The target is mouse prolactin-inducible protein homolog: QDDENVRKPLLIEIDVPSTAQENQEITVQVTVETQYRECMVIKAYLVSNEPMEGAFNYVQTRCLCNDHPIRFFWDIIITRTVTFATVIDIVREKNICPNDMAVVPITANRYYTYNTVRMN

Our starting antibody Fv, numbered sequentially along each chain (H: heavy, L: light, target unprefixed): VH: QVQLVQSGAEVKKPGSSVKVSCKASGYSIIFHQTHWVRQAPGQGLEWMGEILPILKDIDYNQRFKGRVTITADESTSTAYMELSSLRSEDTAVYYCARGPGDDKNWPEIWGQGTLVTVSS VL: DIVMTQTPLSLSVTPGQPASISCRSSQSLLNGDGDNLLHWYLQKPGQSPQLLIYEASNRASGVPDRFSGSGSGTDFTLKISRVEAEDVGVYYCMQSLQVPFTFGQGTKLEIK

Predicted starting complex, target first:
Amino acid sequence: QDDENVRKPLLIEIDVPSTAQENQEITVQVTVETQYRECMVIKAYLVSNEPMEGAFNYVQTRCLCNDHPIRFFWDIIITRTVTFATVIDIVREKNICPNDMAVVPITANRYYTYNTVRMN
Amino acid sequence: QVQLVQSGAEVKKPGSSVKVSCKASGYSIIFHQTHWVRQAPGQGLEWMGEILPILKDIDYNQRFKGRVTITADESTSTAYMELSSLRSEDTAVYYCARGPGDDKNWPEIWGQGTLVTVSS
Amino acid sequence: DIVMTQTPLSLSVTPGQPASISCRSSQSLLNGDGDNLLHWYLQKPGQSPQLLIYEASNRASGVPDRFSGSGSGTDFTLKISRVEAEDVGVYYCMQSLQVPFTFGQGTKLEIK
Repeated sequence: QDDENVRKPLLIEIDVPSTAQENQEITVQVTVETQYRECMVIKAYLVSNEPMEGAFNYVQTRCLCNDHPIRFFWDIIITRTVTFATVIDIVREKNICPNDMAVVPITANRYYTYNTVRMN
Repeated sequence: QVQLVQSGAEVKKPGSSVKVSCKASGYSIIFHQTHWVRQAPGQGLEWMGEILPILKDIDYNQRFKGRVTITADESTSTAYMELSSLRSEDTAVYYCARGPGDDKNWPEIWGQGTLVTVSS
Repeated sequence: DIVMTQTPLSLSVTPGQPASISCRSSQSLLNGDGDNLLHWYLQKPGQSPQLLIYEASNRASGVPDRFSGSGSGTDFTLKISRVEAEDVGVYYCMQSLQVPFTFGQGTKLEIK
């Protein structure tokens, strides 16, 4: 019973188009929320084995609390079909959450999934 | 067809090193963990470590840290495990295994195993 | 390190009869998402291990429905409803909750 009702550290929704035209700029949008009552420091970033262009090659660090979700955006210029990982890490980092009041779960502190954008 | 094919059996002297290869076909090795597990004669299974190349995640069983190096080569679709400073108790069958992908992580599909015999 | 303890270590079963193997972990295998990170493998004589059950209760592809897994937290069970000759081998539980991943010591299943 407790297993089916456990509070999840992160709930993640990723919005990215599945196709794009050559040189089209697309946006990867990630919405993250928590079911924890405590805050967490999260780092969000994209990783790929293929070269990618655009405003995407940076780590975003935010304080996630249960009062509202956080949205992350990256812009990618599509010059070829690309597969990338979207990664969310829960980390220990000071000066991100108010009074450094944040937790790191013992497990389930890294989330990632893959998406492919096909160039038409 | 997903398949892992390992290099052939080796006979080694104490103090030397062995490098076992694990060639993957039917999938991209950079998006899946590759695990290494060994089994001494008549004994159970012992996890040695893993690599997830896209995230540059490498984990070692602390028992082997310092003697084990795990790598992967995308261009040849091959993962490697090198064990140095060999002792007679390192005589075992060494297995590679692929994980399920995404943020799920357990050995799922196994190679055929490589017998390494360490004797003077 | 999480210690995985299997019982029994050896099991002799008449074909057609049920078999049950227990696995106990030294700490809970529930992760933050409520998944039990406990898996079962069969190693048939002379073969590589093969995945039977993942996350405590899910059958891997191609595994007959006579195999089932159950349990949560620290206590897990693998059941074979009707043992067949092809089920002979050594069964291992394994945890993937934390590094190093660890296996139970194995349960050898034989046919009477």

Every structure and binding effect here comes from a prediction, not a laboratory measurement.

## Round 1

We begin with H:Asp102→Leu, L:Leu30→Lys and L:Asp33→Tyr. H:Asp102 hydrogen-bonds along Tyr112–Tyr114, L:Asp33 bonds to Tyr111, and L:Leu30 has no regular partner.

Predicted binding is weaker. The lysine pairs with target Asp2 and the tyrosine settles against Lys8 and Pro9, but the bonds to Tyr111, Thr113 and Tyr114 disappear. Those polar losses probably outweigh the gains.

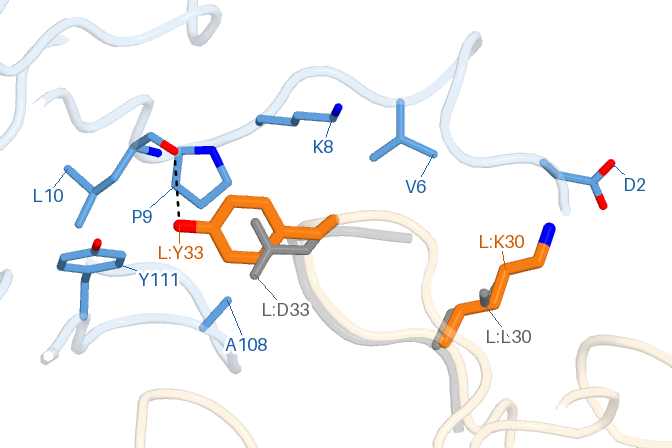
L:Asp33→Tyr and L:Leu30→Lys near Asp2, Lys8 and Tyr111, with old side chains gray, new ones orange and target residues blue. In every panel, a dashed line is a polar contact in that particular model; some don't hold up in repeat predictions, and the text doesn't count them.

## Round 2

Next come H:Phe31→Met, H:Leu55→Val and L:Gly32→Asp. The phenylalanine rests on Thr83 and Tyr114, the leucine on Val47 and Tyr112, and the glycine's backbone bonds to Thr107.

The combination is predicted to impair binding. The pose shifts, the shorter valine misses Val47, and L:Asp32 finds no lasting partner. Reshaping two hydrophobic contacts together may unsettle the fit.

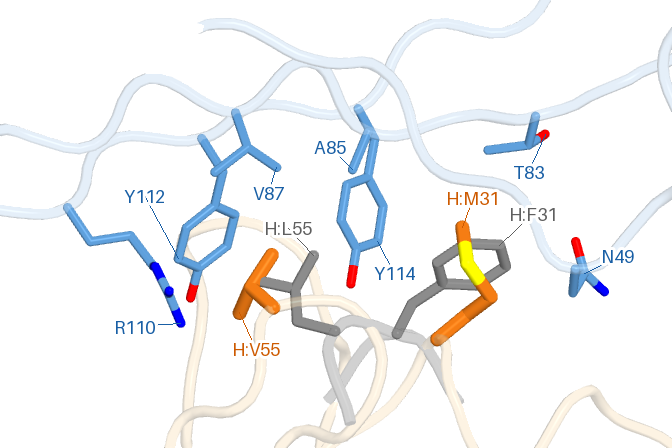
H:Phe31→Met and H:Leu55→Val beside Thr83, Tyr112 and Tyr114.

## Round 3

H:Asp57→Glu lengthens Arg110's salt-bridge partner, while L:Asp33→Trp replaces a contact with Tyr111.

Predicted binding is essentially unchanged, so the incumbent, our best design so far, stays. Glutamate preserves the bridge. Tryptophan spreads across Pro9, Leu10 and Ala108, perhaps just repaying the lost Tyr111 hydrogen bond.

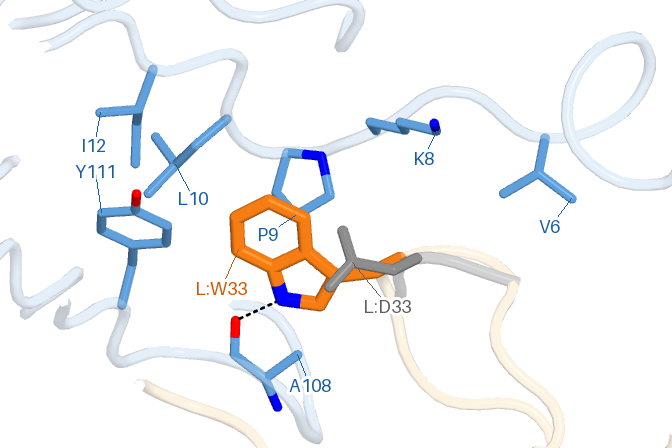
L:Asp33→Trp among Pro9, Leu10, Ala108 and Tyr111.

## Round 4

Now consider H:Leu52→Ile, which lies against Tyr112, and L:Leu30→Arg, at a position without a stable contact.

Predicted binding stays about level. Arginine forms a salt bridge with target Asp3, but isoleucine only grazes Tyr112 and light-chain bonds to Thr107 and Tyr111 go. The effects may cancel.

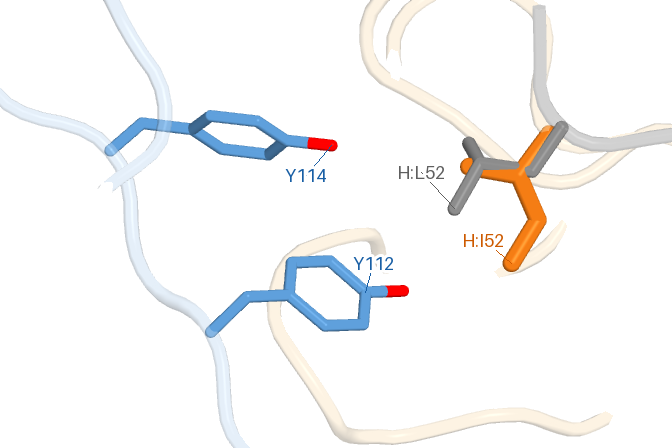
H:Leu52→Ile beside Tyr112 and Tyr114.

## Round 5

Here we have H:Ile54→Val, H:Asp57→Tyr and H:Asp102→Leu. The isoleucine covers Val47–Asn49 and Tyr114, while the aspartates engage Arg110 and Tyr112–Tyr114, respectively.

Predicted binding is much weaker. No reliable pose emerges, so contacts cannot tell us why, though removing both acids may be costly.

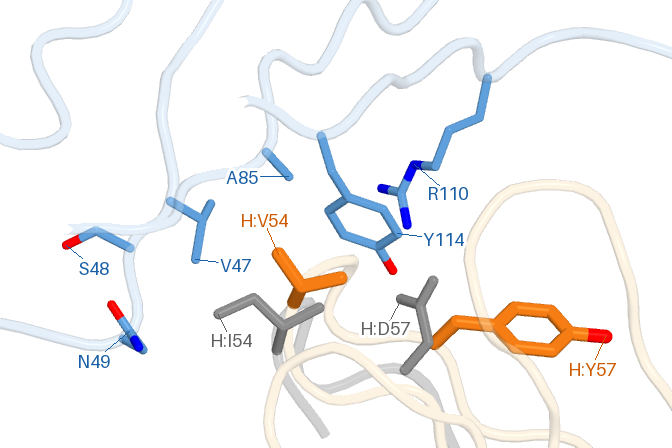
H:Ile54→Val and H:Asp57→Tyr with Val47, Asn49, Arg110 and Tyr114.

## Round 6

H:Gln33→Glu and H:Asp103→Asn both concern Tyr112: the glutamine hydrogen-bonds to it and the aspartate leans against it.

There is little change in predicted binding. Glutamate keeps the bond, and asparagine bonds to Tyr112's backbone. Meanwhile H:Asp102 loses its own Tyr112 bond, suggesting an even trade.

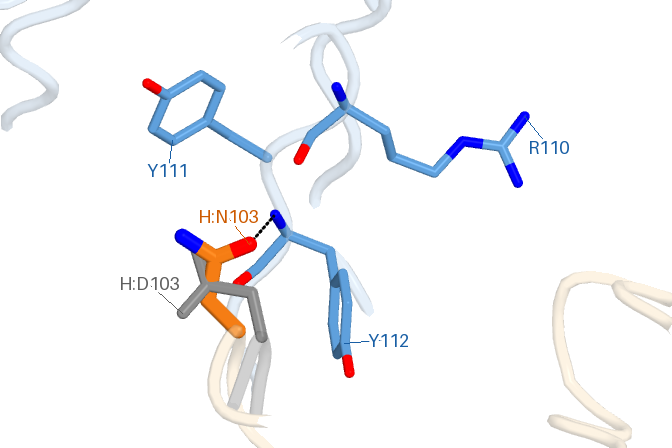
H:Asp103→Asn alongside Arg110, Tyr111 and Tyr112.

## Round 7

Take H:Leu55→Glu with L:Gly32→Met. The leucine touches Val47 and Tyr112, and the glycine bonds to Thr107.

These edits are predicted to impair binding. The antibody sits differently, with glutamate retaining only Tyr112 and methionine unengaged. A charge probably suits the hydrophobic surface around Val47 poorly.

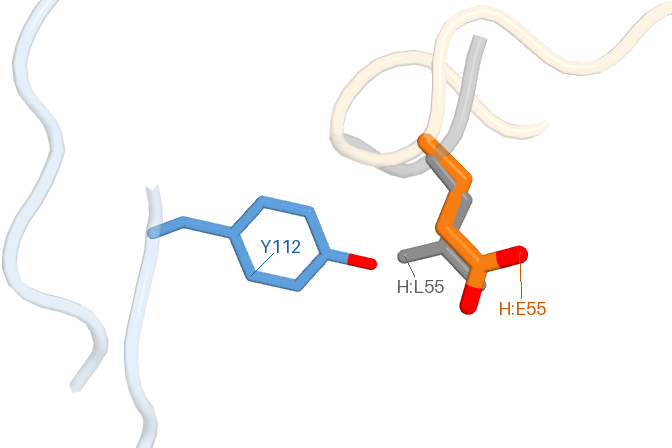
H:Leu55→Glu near Tyr112, with the old binder superimposed on the new pose.

## Round 8

H:Asp103→Ser shrinks a residue lying against Tyr112, and L:Gly32→Asp adds a side chain where only backbone meets Thr107.

Predicted binding is much stronger, and both edits carry forward. Serine hydrogen-bonds to Tyr112's backbone, and their main chains pair. L:Asp32 bonds to Thr107's side chain and the backbone of Ile106 and Thr107.

A carboxylate is well suited to a loop offering hydroxyl and amide donors, which plausibly helps here. But neither edit is isolated, and the same aspartate finds nothing in round 2, so its value probably depends on the pose.

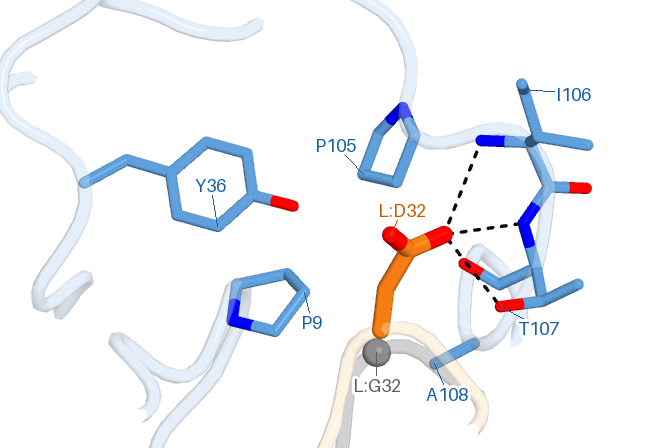
L:Gly32→Asp beside Pro105, Ile106 and Thr107.

## Round 9

The new incumbent receives H:Phe31→Tyr, H:Gln33→Ala and L:Asn31→Asp. Phenylalanine now covers Thr83–Ala85 and Tyr114; glutamine brushes Tyr112, and asparagine brushes Thr107 and Ala108.

Weaker predicted binding follows. Tyrosine loses Phe84 and Ala85, alanine holds nothing, and H:Ile54 leaves Val47 and Ser48. Poorer hydrophobic packing is a likely cause.

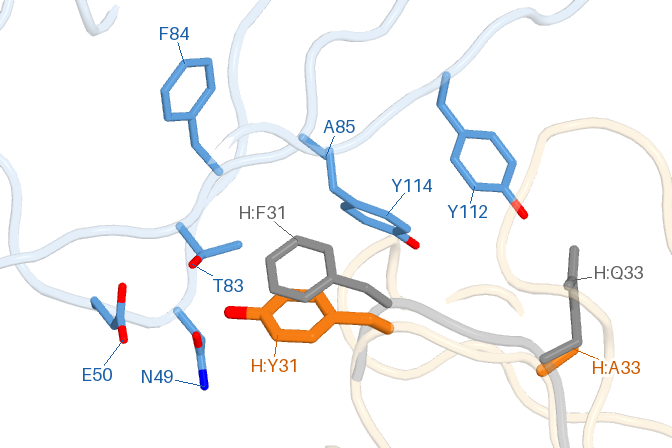
H:Phe31→Tyr and H:Gln33→Ala near Thr83, Ala85, Tyr112 and Tyr114.

## Round 10

H:Gly101→Phe and L:Asp33→Phe introduce rings. The glycine skims Tyr112, while the aspartate touches Ala108 and bonds through its backbone to Lys8.

The pair is predicted to impair binding. H:Phe101 reaches Tyr114 and L:Phe33 covers Lys8–Leu10, yet H:His32 and H:Asp102 each give up a Tyr114 contact. The added bulk may displace useful interactions.

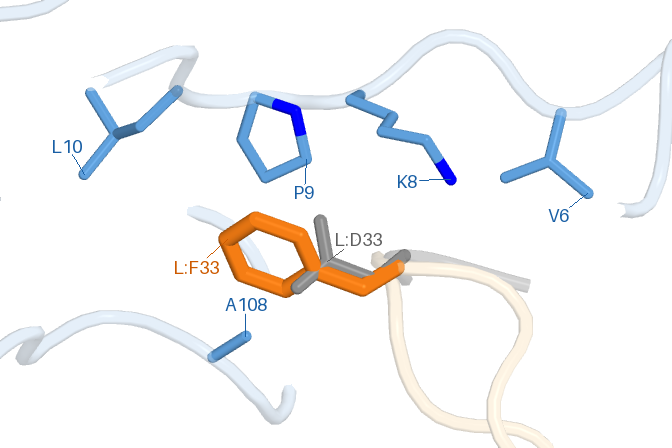
L:Asp33→Phe against Lys8, Pro9, Leu10 and Ala108.

## Round 11

H:Phe31→Val, H:His32→Thr and H:Asp102→Leu all alter neighbors of Tyr114; the aspartate also bonds to Thr113.

Predicted binding comes out far weaker. In a different pose, valine lies by Val47–Asn49 and leucine by Thr83, and the hydrogen bonds are gone. Every design with H:Leu102 has now lost, which suggests, despite the accompanying edits, that this position needs polarity.

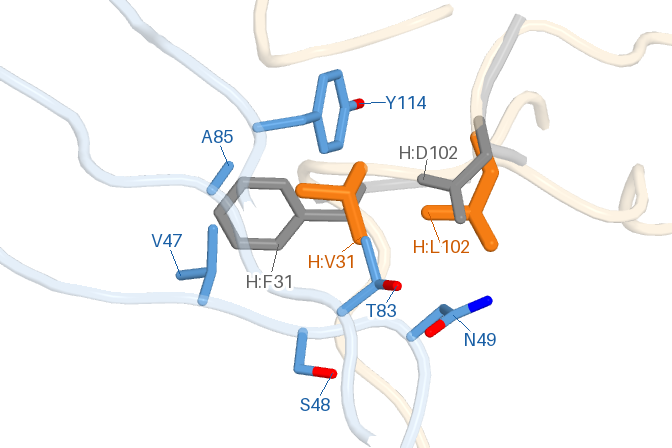
H:Phe31→Val and H:Asp102→Leu near Val47, Thr83 and Tyr114, with the old binder overlaid on the new pose.

## Round 12

We turn to H:Asp57→Glu at the Arg110 bridge, H:Gly101→Ile near Tyr112, and H:Asp102→Asn at the bonds to Thr113 and Tyr114.

Together they are predicted to improve binding, and all join the incumbent. The bridge survives, isoleucine meets Tyr114, and asparagine keeps the bond to Tyr114's backbone. H:Phe31 and H:Ile54 also recover Tyr114 contacts, so a better fit around that residue may explain the gain.

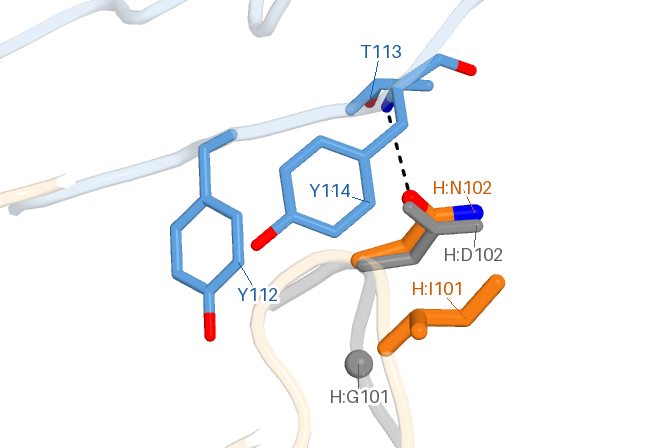
H:Asp102→Asn and H:Gly101→Ile along Tyr112, Thr113 and Tyr114.

## Round 13

Next are H:Glu57→Val, H:Asn102→Asp and H:Ser103→Asn. The outgoing residues engage Arg110, Thr113–Tyr114 and Tyr112, respectively.

This time predicted binding is weaker. Aspartate adds a bond to Thr113 and asparagine to Arg110's backbone, but valine cannot form the salt bridge. That loss may dominate.

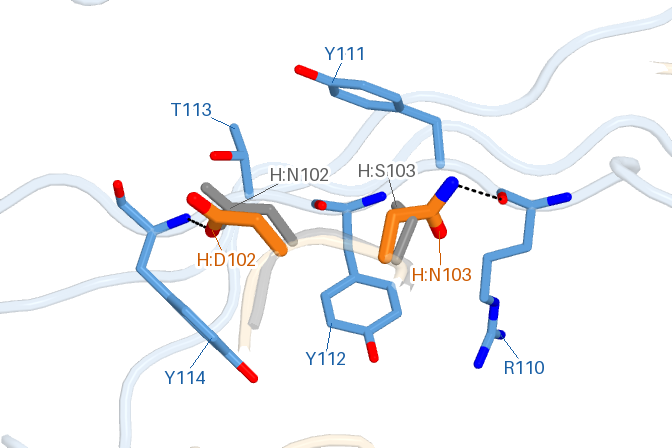
H:Ser103→Asn and H:Asn102→Asp beside the Arg110–Tyr114 strand.

## Round 14

H:Ser28→Asn changes an unengaged residue, H:Ile101→Gly removes a side chain from Tyr114, and H:Asn102→Glu replaces a partner of Thr113 and Tyr114.

Predicted binding is stronger, giving us a new incumbent. Glutamate hydrogen-bonds to Thr113 and Tyr114's backbone while lying against both; H:Asn28 merely brushes Asn49. Glycine may give the longer acid room to settle, and isoleucine's packing appears dispensable here.

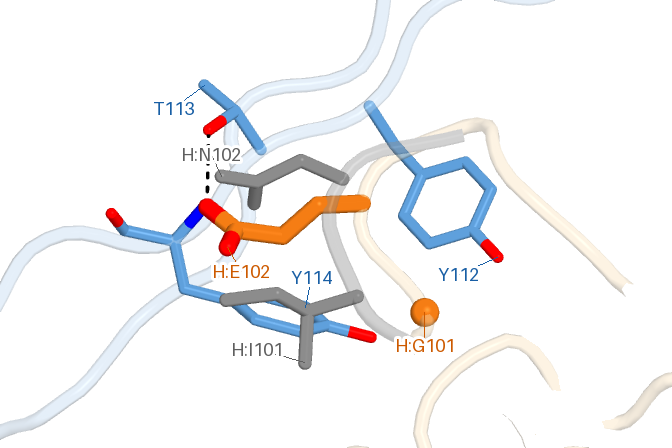
H:Asn102→Glu and H:Ile101→Gly next to Tyr112, Thr113 and Tyr114.

## Round 15

Consider H:Phe31→Met at Thr83 and Tyr114, H:Glu57→Trp at Arg110, and L:Asp33→Gln at Lys8 and Ala108.

The set is predicted to impair binding severely. Methionine keeps its partners, tryptophan covers Val87, Arg110 and Tyr112, and H:Asp59 takes over the salt bridge. However, glutamine loses Ala108 and H:Ile54 leaves Val47–Asn49, perhaps displaced by the bulky tryptophan.

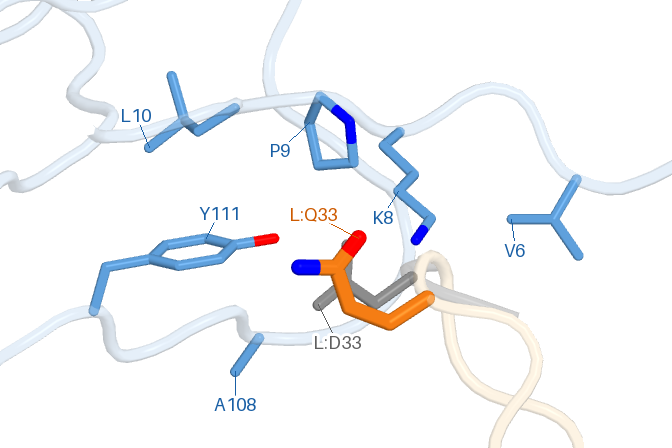
L:Asp33→Gln near Lys8, Ala108 and Tyr111.

## Round 16

H:Glu57→Thr, H:Glu102→Asp and H:Ser103→Asn replace the partners of Arg110, Thr113–Tyr114 and Tyr112, respectively.

Predicted binding is weaker than the incumbent's. Asparagine still bonds to Tyr112, but threonine hardly reaches Arg110 and the shorter aspartate misses Tyr114's backbone. Either loss could contribute.

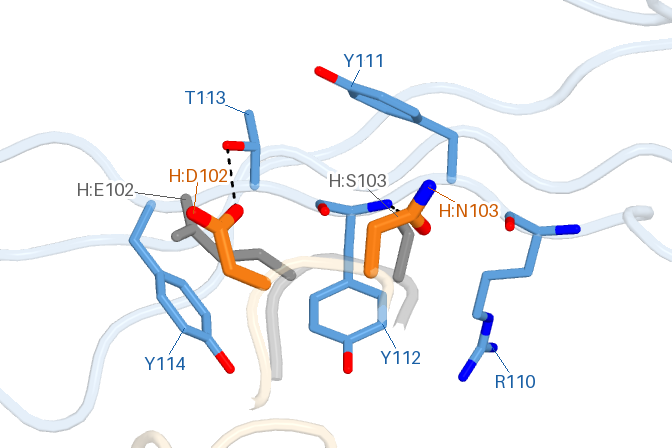
H:Glu102→Asp and H:Ser103→Asn along Arg110–Tyr114.

## What the target wants

The best design comes from round 14, with much stronger predicted binding than the start and a confidently modelled interface. It carries H:Ser28→Asn, H:Asp57→Glu, H:Asp102→Glu, H:Asp103→Ser and L:Gly32→Asp.

Its sequence is: VH: QVQLVQSGAEVKKPGSSVKVSCKASGYNIIFHQTHWVRQAPGQGLEWMGEILPILKEIDYNQRFKGRVTITADESTSTAYMELSSLRSEDTAVYYCARGPGESKNWPEIWGQGTLVTVSS VL: DIVMTQTPLSLSVTPGQPASISCRSSQSLLNDDGDNLLHWYLQKPGQSPQLLIYEASNRASGVPDRFSGSGSGTDFTLKISRVEAEDVGVYYCMQSLQVPFTFGQGTKLEIK

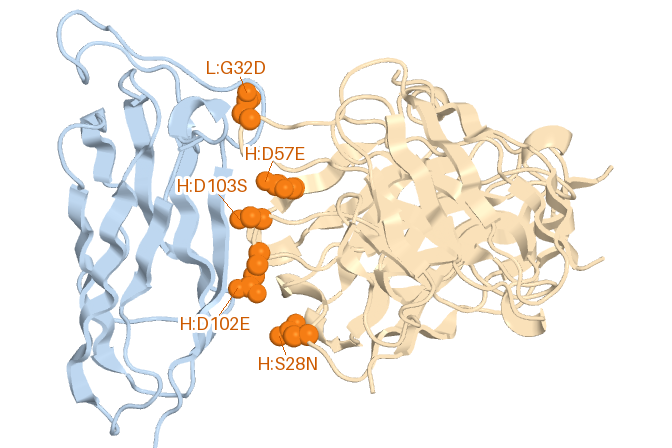
The final complex, with the target pale blue, the binder pale orange and side chains that differ from the start as orange spheres.

The predictions favor polar partners along the Arg110–Tyr114 strand: an acid at H:57 for Arg110, serine at H:103 for Tyr112's backbone, and a hydrogen-bonding side chain, such as glutamate, at H:102 for Thr113 and Tyr114. They also favor aspartate at L:32 for the Pro105–Thr107 loop.

Around these, they favor keeping H:Phe31, H:Leu52, H:Ile54 and H:Leu55 as hydrophobic cover for Val47, Thr83, Tyr112 and Tyr114.

Because edits always arrive in groups, each preference is an inference. With that caution, the predictions argue against leucine at H:102, removing the acid at H:57, and shortening or charging H:55. Aromatic rings at L:33 add contacts, but never accompany stronger predicted binding.